# Reading an antibody interface on FlgN

The binder covers a largely helical surface of the flagellar protein FlgN from a Candidatus Fermentithermobacillaceae bacterium, where hydrophobic side chains lie among arginines and glutamates. It is an antibody Fv, numbered sequentially along each chain. Every structure and binding outcome here is computed, not measured.

Target sequence: MTEKTLSFLLREIGSAIDRLIELAEQKTEVIVSGDVTGLNEIVAKEDDVSRSLAALEEERTRLAGPKAEASPEIETLRNSLREKAEKMRVLNERNQELLRQGLKLVEFELKLLMPQPSYKGAPAQGPVLFDHKV

Starting design: VH: EVHLVESGGALVKPGGSLKLSCAASGFLLFPYDMSWVRQTPDKRLEWVATIADFSDDTYYPDSVKGQFTISRDNAKNTLYLQMSSLKSEDTAMYYCSIRNDYGMAYWGQGTSVTVSS VL: DVLMTQTPLSLPVSLGDQASISCKSSQSLLDDSGNNYLEWYLQKPGQSPKLLVYKASNRASGVPDRFSGSGSGTDFTLKISRVEAEDLGTYYCFQSVDGLSAFGGGTKLEIK

Modelled complex:
């Protein structure tokens, strides 16, 4: 019973990481194309999946015994989760670098548009496209 | 990008207690071993605790066993080190690290603990 | 506990020299699968340690090929074929057999 429930949770965690990987791949495209609306939608979906993943991990921790005498099935699932987590990490690093490059470009453009106080009536600046939260 | 930030280092008197934190961003904690490593003023590195991937089994060297307790909260992406009965030889810079399949590939910048009367 | 002994404690070099650092363990680091659980780390002044070599002989990602690790069982060596200024700092060996771990005492690589 406990091992069956643990196997189910590990598969659900794997599915949540797969969704994060898919979102990270989509995020690369919207960053490259400068699609602000698309980026915001992806970040909102990432937040939803991250909350689900945290809840699953809390449940998995409650099922962890004093020592993991794991079956071959559990060990296979754990190895799969490590591979997925590493793939997600690599994609996140790539996206963070792309965002940083984009932020430098926006900062440069803002310097060109906002000389010291001579143009106070400028239209409102766009929202910060490159928030450093994630 | 993996980013580890230690906090909670302080000046404490011998016999005191202190709890260190390590906040992580840019990765998931649960598939990895995490460790605390300290560097004493003479620049020696000393491993002081590990918490294992998935199982949360804990490991300590004899020098701090019963004195230090490692724990983590995966939902908060945070690692902890509870230290008690502190002695002058516990004075060090305390690093957290994450072990991948190869080794301790990710390190924080450290938090300073000084034990002095 | 496994005792790790590094020699030398200080290694003065000229740029372009070959450098060699020894690490001995009090017990074999070879597991049943033939892996040696020995790692090498470099700490430059003011920085956190960085992984250079894992499983005795494998370079970590981004580590230049002038670094090579060798050895098995209880005797291990890190070689730097042509020392550059960025290689200066303190080198540590580290073992992680059976979930218990230990660092060597360190070797400071510095300019003559």
């Amino acid at each position: 019973m406990t091992e069956k429930t643990l196997s189910f949770l590990l598969r659900e965690i794997g599915s949540a990481i797969d969704r994060l990987i898919e979102l990270a791949e989509q995020k690369t495209e919207v960053i490259v194309s400068g699609d602000v609306t698309g980026l915001n939608e992806i970040v909102a979906k990432e937040d939803d999946v991250s909350r689900s993943l945290a809840a699953l991990e809390e449940e998995r921790t409650r099922l962890a015994g004093p020592k993991a005498e794991a079956s071959p099935e559990i060990e296979t699932l754990r190895n799969s989760l490590r591979e997925k987590a590493e793939k997600m990490r690599v994609l996140n690093e790539r996206n963070q670098e792309l965002l940083r490059q984009g932020l430098k470009l926006v900062e440069f453009e803002l310097k060109l548009l906002m000389p010291q106080p001579s143009y106070k009536g400028a239209p409102a600046q766009g929202p910060v496209l490159f928030d450093h939260k994630v | 990008e993996v980013h580890l930030v230690e906090s909670g280092g302080a000046l404490v008197k011998p016999g005191g207690s202190l709890k260190l934190s390590c906040a992580a961003s840019g990765f998931l904690l649960f598939p990895y071993d995490m460790s605390w490593v300290r560097q004493t003023p003479d620049k020696r590195l000393e491993w002081v605790a590990t918490i294992a991937d998935f199982s949360d089994d804990t490991y300590y060297p004899d020098s701090v066993k019963g004195q230090f307790t490692i724990s983590r909260d995966n939902a908060k992406n945070t690692l902890y080190l509870q230290m008690s009965s502190l002695k002058s030889e516990d004075t060090a810079m305390y690093y957290c690290s994450i072990r991948n399949d190869y080794g301790m590939a990710y390190w924080g910048q450290g938090t300073s603990v000084t034990v002095s009367s | 506990d496994v005792l790790m002994t590094q020699t030398p404690l200080s290694l003065p070099v000229s740029l372009g020299d070959q450098a060699s650092i020894s690490c001995k363990s009090s017990q074999s680091l070879l597991d049943d699968s033939g892996n040696n659980y020995l790692e090498w780390y470099l700490q430059k002044p003011g920085q956190s340690p960085k992984l250079l070599v894992y499983k005795a002989s494998n370079r970590a990602s981004g580590v230049p090929d002038r670094f090579s690790g060798s050895g098995s069982g209880t005797d291990f060596t890190l070689k730097i074929s042509r020392v550059e200024a960025e290689d200066l700092g303190t080198y540590y060996c580290f073992q992680s057999v059976d979930g218990l771990s230990a660092f060597g005492g360190g070797t400071k690589l510095e300019i003559k």

At the start, heavy-chain L28, F30 and F54 meet the hydrophobic residues, heavy-chain P31 and D53 engage target R82, and heavy-chain F27 and Y106 rest against target R89. Each step modifies the best design so far and is compared with it.

## CDR-H1 and CDR-H2

Step 1. Heavy-chain G26 grazes target R89 and N92. Does the G26A variant bind less well than the best design so far?

Prediction: No, it is expected to bind about as well, and the starting design stays. A26 also brushes target Q96, while heavy-chain L28 loses its packing on target M88. The added methyl group seems to be tolerated without net benefit here.

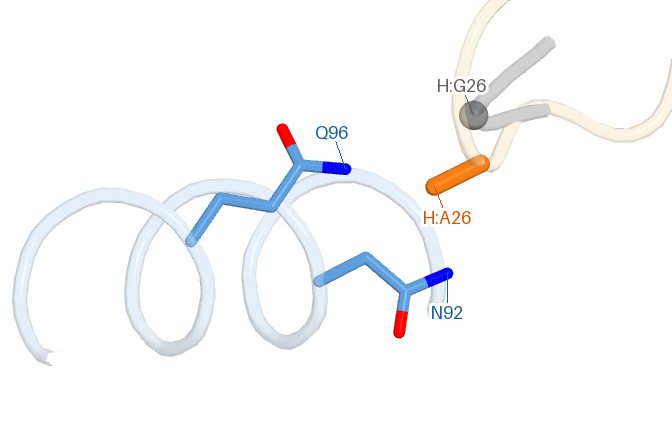
Heavy-chain G26A near target N92 and Q96, with the old side chain gray, the new one orange and target residues blue. In every panel, a dashed line is a polar contact in that particular model; some don't hold up in repeat predictions, and the text doesn't count them.

Step 2. Heavy-chain F54 packs against target R78, L81 and R82, and its backbone hydrogen-bonds to target R60. Heavy-chain S55 skims target G65 and A68, and D56 skims target T61. With F54L+S55G+D56S, is binding tightened or loosened?

Prediction: Loosened, by the look of the model, so the set is dropped. No reliable pose emerges. Leucine may cover less surface than the ring, and glycine may slacken the loop, but the effects cannot be separated.

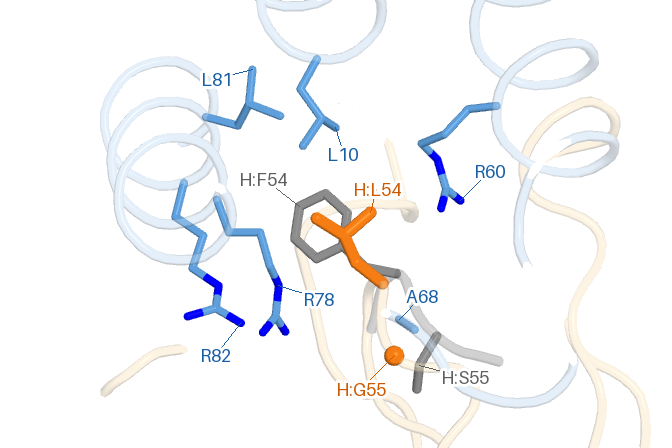
Heavy-chain F54L and S55G with target L10, R60, A68, R78, L81 and R82.

Step 3. Heavy-chain L28 lies against target I17, L53 and M88, while heavy-chain D57 only brushes target P66 and K67. In terms of binding, is L28Q+D57N an improvement or a regression?

Prediction: A computed regression, and neither substitution is kept. The binder's placement becomes uncertain. A polar amide among hydrophobic residues is a plausible cause, though losing a negative charge near target K67 could contribute.

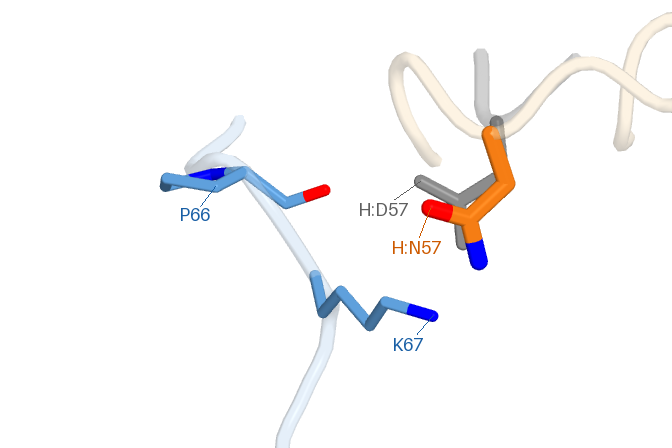
Heavy-chain D57N beside target P66 and K67, with the variant laid onto the earlier design's pose.

## CDR-H3, the light chain and neighbouring loops

Step 4. Heavy-chain F54 sits against target R78, L81 and R82, whereas heavy-chain D101 in CDR-H3 has no stable target contact. Would one anticipate F54Y+D101L to bind less well?

Prediction: Yes, weaker binding is anticipated, and the pair is discarded. The complex cannot be modelled with confidence. The tyrosine hydroxyl may fit poorly where the ring packs, or replacing the aspartate may disturb CDR-H3.

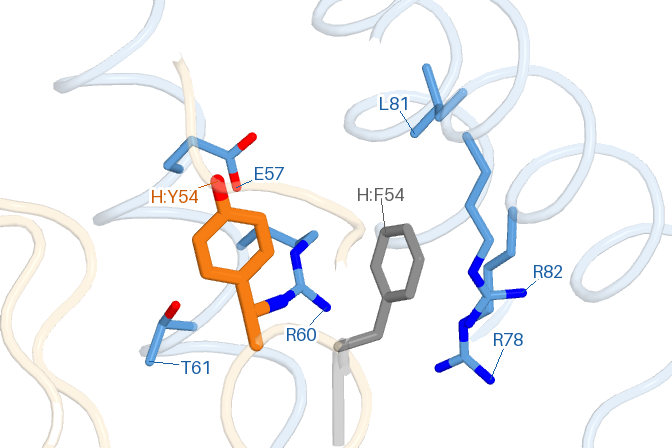
Heavy-chain F54Y among target E57, R60, T61, R78, L81 and R82.

Step 5. Neither heavy-chain D101 nor light-chain G34 touches the target consistently. What does heavy-chain D101F+light-chain G34V do to the interaction?

Prediction: It is predicted to loosen the interaction, leaving no dependable pose, and is not kept. Contacts do not explain this. Both hydrophobic replacements of D101 occur in weaker variants, but each has a companion substitution that could be responsible.

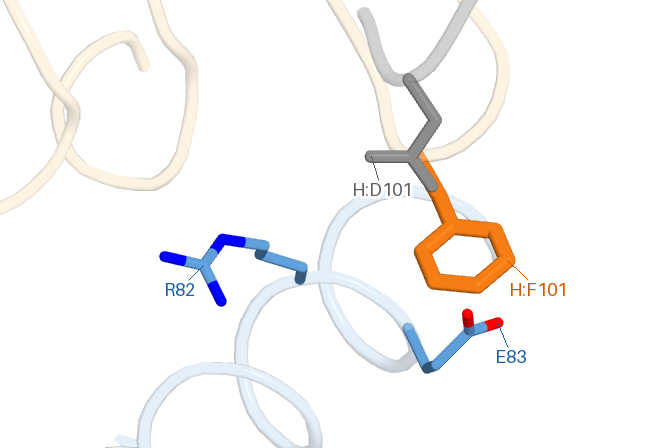
Heavy-chain D101F with target R82 and E83.

Step 6. Heavy-chain L28 packs against target I17, L53 and M88; heavy-chain M34 and light-chain L100 make no lasting target contact. Does heavy-chain L28I+M34V with light-chain L100P compromise recognition?

Prediction: Yes, modelled recognition is compromised, and the starting design remains. The variant has no well-defined position on the target. Isoleucine preserves hydrophobicity, so the cause may be its shape, or changes within the antibody from the other substitutions.

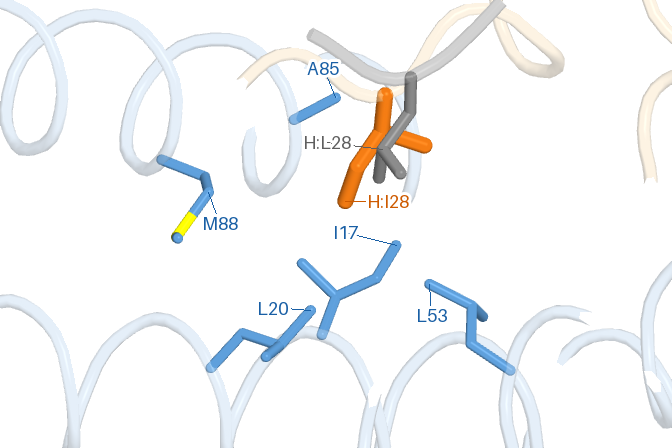
Heavy-chain L28I with target I17, L20, L53, A85 and M88.

Step 7. Heavy-chain P31 packs against target R82 and hydrogen-bonds to it through the backbone. Heavy-chain Y32 grazes target R82, A85 and E86, and Y106 packs against and hydrogen-bonds to target R89. Does P31Y+Y32F+Y106I bind less well?

Prediction: Yes, it is expected to bind less well and is set aside. No trustworthy arrangement is found. Isoleucine cannot supply a side-chain hydrogen bond to target R89, and tyrosine may crowd position 31, though neither explanation is tested alone.

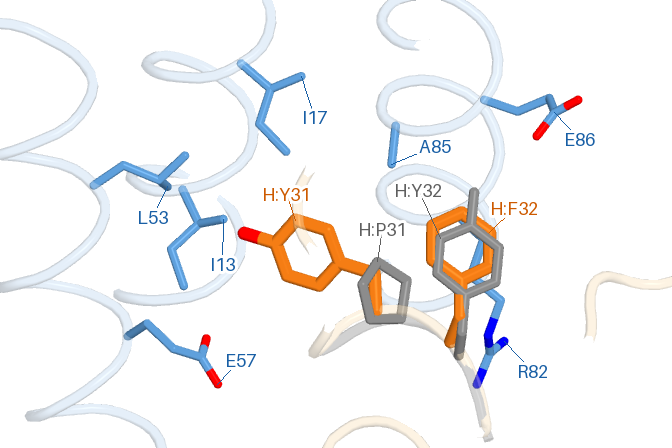
Heavy-chain P31Y and Y32F with target I13, I17, L53, E57, R82, A85 and E86.

## The loops beside target R82 and M88

Step 8. Heavy-chain P31 contacts target R82, and heavy-chain D56 lies at the edge of target T61. With P31V+D56R, is binding tightened or loosened?

Prediction: Tightened, going by the model, and this becomes the best design so far. V31 keeps the contacts with target R82 and adds packing on target A85, while R56 packs against target T61. Heavy-chain L28 also reaches target A85 and Y32 hydrogen-bonds to target E86, although F54 loses its packing on target R82.

Valine may let CDR-H1 settle closer, and arginine may suit nearby target E57 and E58 better than aspartate does. The credit belongs to the pair.

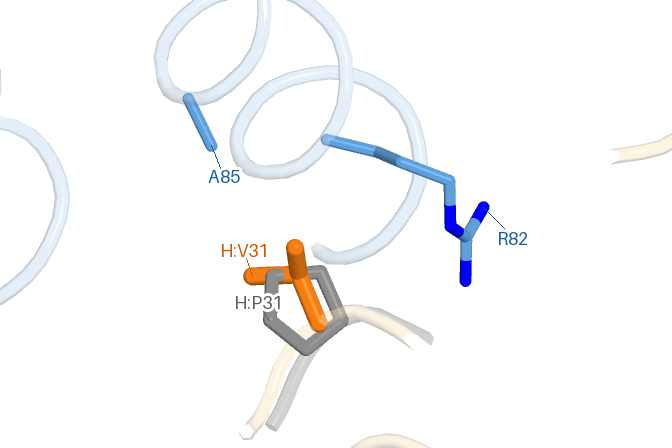
Heavy-chain P31V beside target R82 and A85.

Step 9. Heavy-chain L28 now packs against target I17, L53, A85 and M88, V31 against target R82 and A85, and F54 against target R60, R78 and L81. Is L28F+V31P+F54L an improvement or a regression for binding?

Prediction: A large computed regression, so the step 8 design stays. The pose is unresolved. Phenylalanine may overfill the space at position 28, while the other substitutions restore proline and remove a well-packed ring. Any of them could matter.

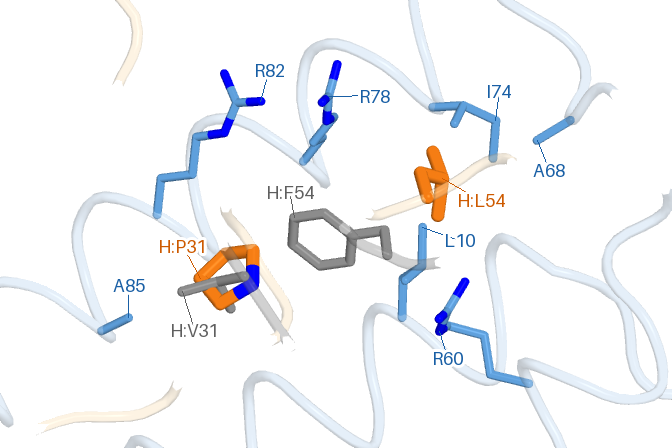
Heavy-chain F54L and V31P with target L10, R60, A68, I74, R78, R82 and A85.

Step 10. Heavy-chain L28 nestles among target I17, L53, A85 and M88. Would one anticipate L28E to bind less well?

Prediction: Yes, far weaker binding is anticipated, and leucine stays. No credible pose remains, and here a single substitution is responsible. The likely reason is the cost of stripping water from a carboxylate in a hydrophobic patch with no charge to balance it.

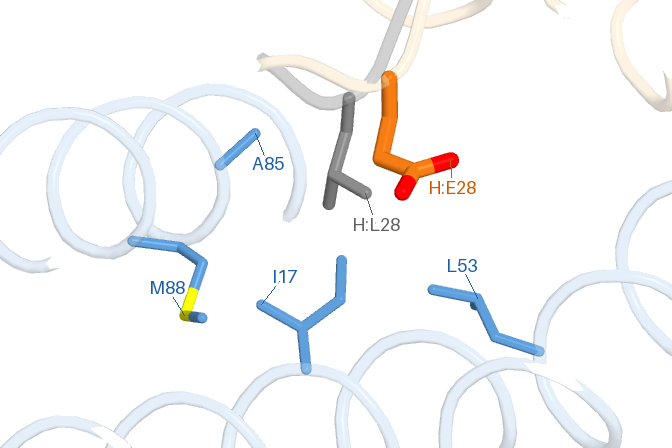
Heavy-chain L28E facing target I17, L53, A85 and M88.

Step 11. In the best design so far, heavy-chain G26 lightly touches target M88, R89 and N92. What does G26A do to the interaction in this setting?

Prediction: It is predicted to tighten the interaction and is carried forward. A26 additionally brushes target E93 and Q96. Heavy-chain F54 regains packing on target R82, while V31 loses its backbone hydrogen bond to that residue.

These shifts do not clearly explain the gain. Alanine may restrain the loop, but since it is neutral in step 1, its benefit apparently depends on P31V, D56R or both.

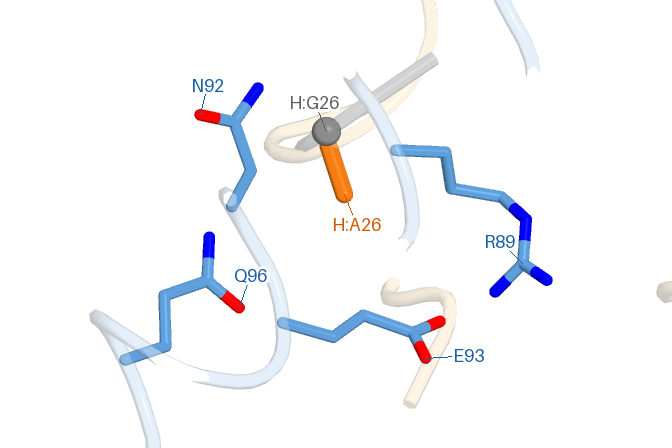
Heavy-chain G26A near target R89, N92, E93 and Q96.

Step 12. Heavy-chain L28 here contacts target I17, L53 and M88, while light-chain Y37 and V97 have no persistent target contact. Does heavy-chain L28V with light-chain Y37L+V97L compromise recognition?

Prediction: No, modelled recognition improves, and all three substitutions are kept. V28 holds the same hydrophobic contacts and adds target A85. Heavy-chain A26 gains a backbone hydrogen bond to target N92, and Y106 gains packing on target R89.

The shorter side chain may seat the loop more closely. The new light-chain leucines make no steady target contact but could act indirectly, so valine cannot take sole credit.

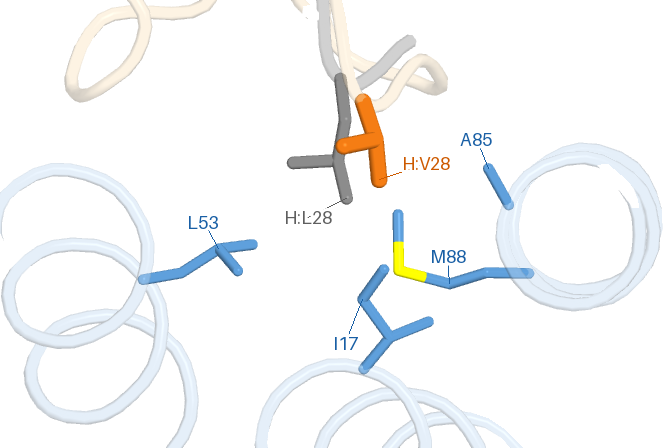
Heavy-chain L28V with target I17, L53, A85 and M88.

## CDR-H2 and the aromatic contacts

Step 13. Heavy-chain D53 forms a salt bridge with target R82, and heavy-chain S55 skims target E57, R60 and T61. Does D53R+S55Q bind less well?

Prediction: Yes, it is expected to bind far less well and is dropped. The binder adopts a different pose, with R53 forming a salt bridge to target D47 and Q55 grazing target N92 and Q96. Repulsion between R53 and target R82 plausibly disfavors the original pose, though S55Q may contribute.

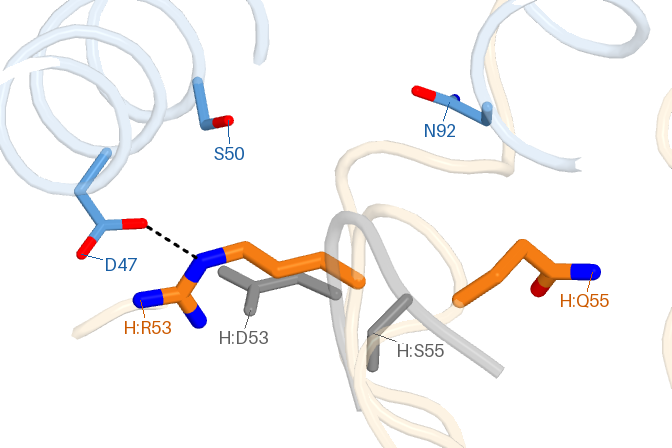
Heavy-chain S55Q and D53R with target D47, S50 and N92, with the old binder laid onto the new pose.

Step 14. Heavy-chain F30 packs against target I13, L53 and E57, F54 against target L10, R60, R78 and L81, and Y106 against target R89, to which it also hydrogen-bonds. With F30Y+F54G+Y106A, is binding tightened or loosened?

Prediction: Greatly loosened, according to the model, and the set is discarded. The binder finds no convincing placement. Removing the rings at positions 54 and 106 probably sacrifices much packing, and the effect of the added hydroxyl at position 30 is unknown.

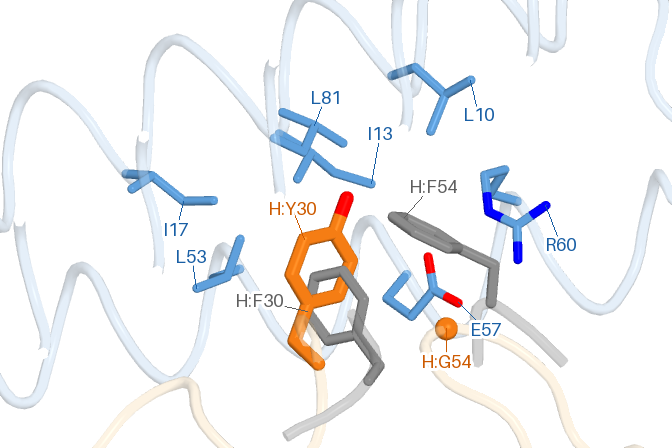
Heavy-chain F30Y and F54G with target L10, I13, I17, L53, E57, R60 and L81, with the variant laid onto the earlier design's pose.

## The whole interface

The best design overall comes from step 12 and carries heavy-chain G26A+L28V+P31V+D56R and light-chain Y37L+V97L. It is predicted to bind far better than the start, with moderate confidence in the modelled interface.

Final design: VH: EVHLVESGGALVKPGGSLKLSCAASAFVLFVYDMSWVRQTPDKRLEWVATIADFSRDTYYPDSVKGQFTISRDNAKNTLYLQMSSLKSEDTAMYYCSIRNDYGMAYWGQGTSVTVSS VL: DVLMTQTPLSLPVSLGDQASISCKSSQSLLDDSGNNLLEWYLQKPGQSPKLLVYKASNRASGVPDRFSGSGSGTDFTLKISRVEAEDLGTYYCFQSLDGLSAFGGGTKLEIK

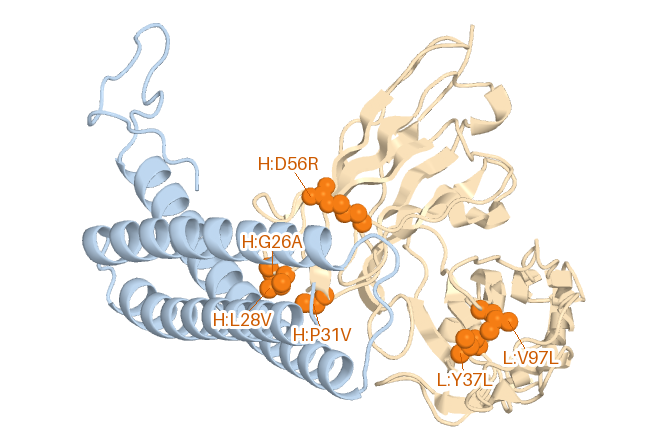
The final complex, with the target pale blue, the binder pale orange and side chains that differ from the start as orange spheres.

The predictions favor an interface carried by heavy-chain CDR-H1 and CDR-H2. Position 28 suits a compact hydrophobic side chain, valine in the best design, against target I17, L53, A85 and M88. Phenylalanines at heavy-chain 30 and 54 cover target I13 and L53, and target L10, R60, R78 and L81, respectively.

Around these, the favored design places heavy-chain D53 and V31 against target R82, F27 and Y106 against target R89, and R56 in a salt bridge with target E58. Once heavy-chain V31 and R56 are present, alanine is preferred to glycine at 26, beside target N92.

The clearest thing to avoid is a negative charge at heavy-chain 28. The predictions also disfavor variants that reverse the charge of heavy-chain D53, replace F54 or Y106, or make D101 hydrophobic, although those substitutions appear only in combinations.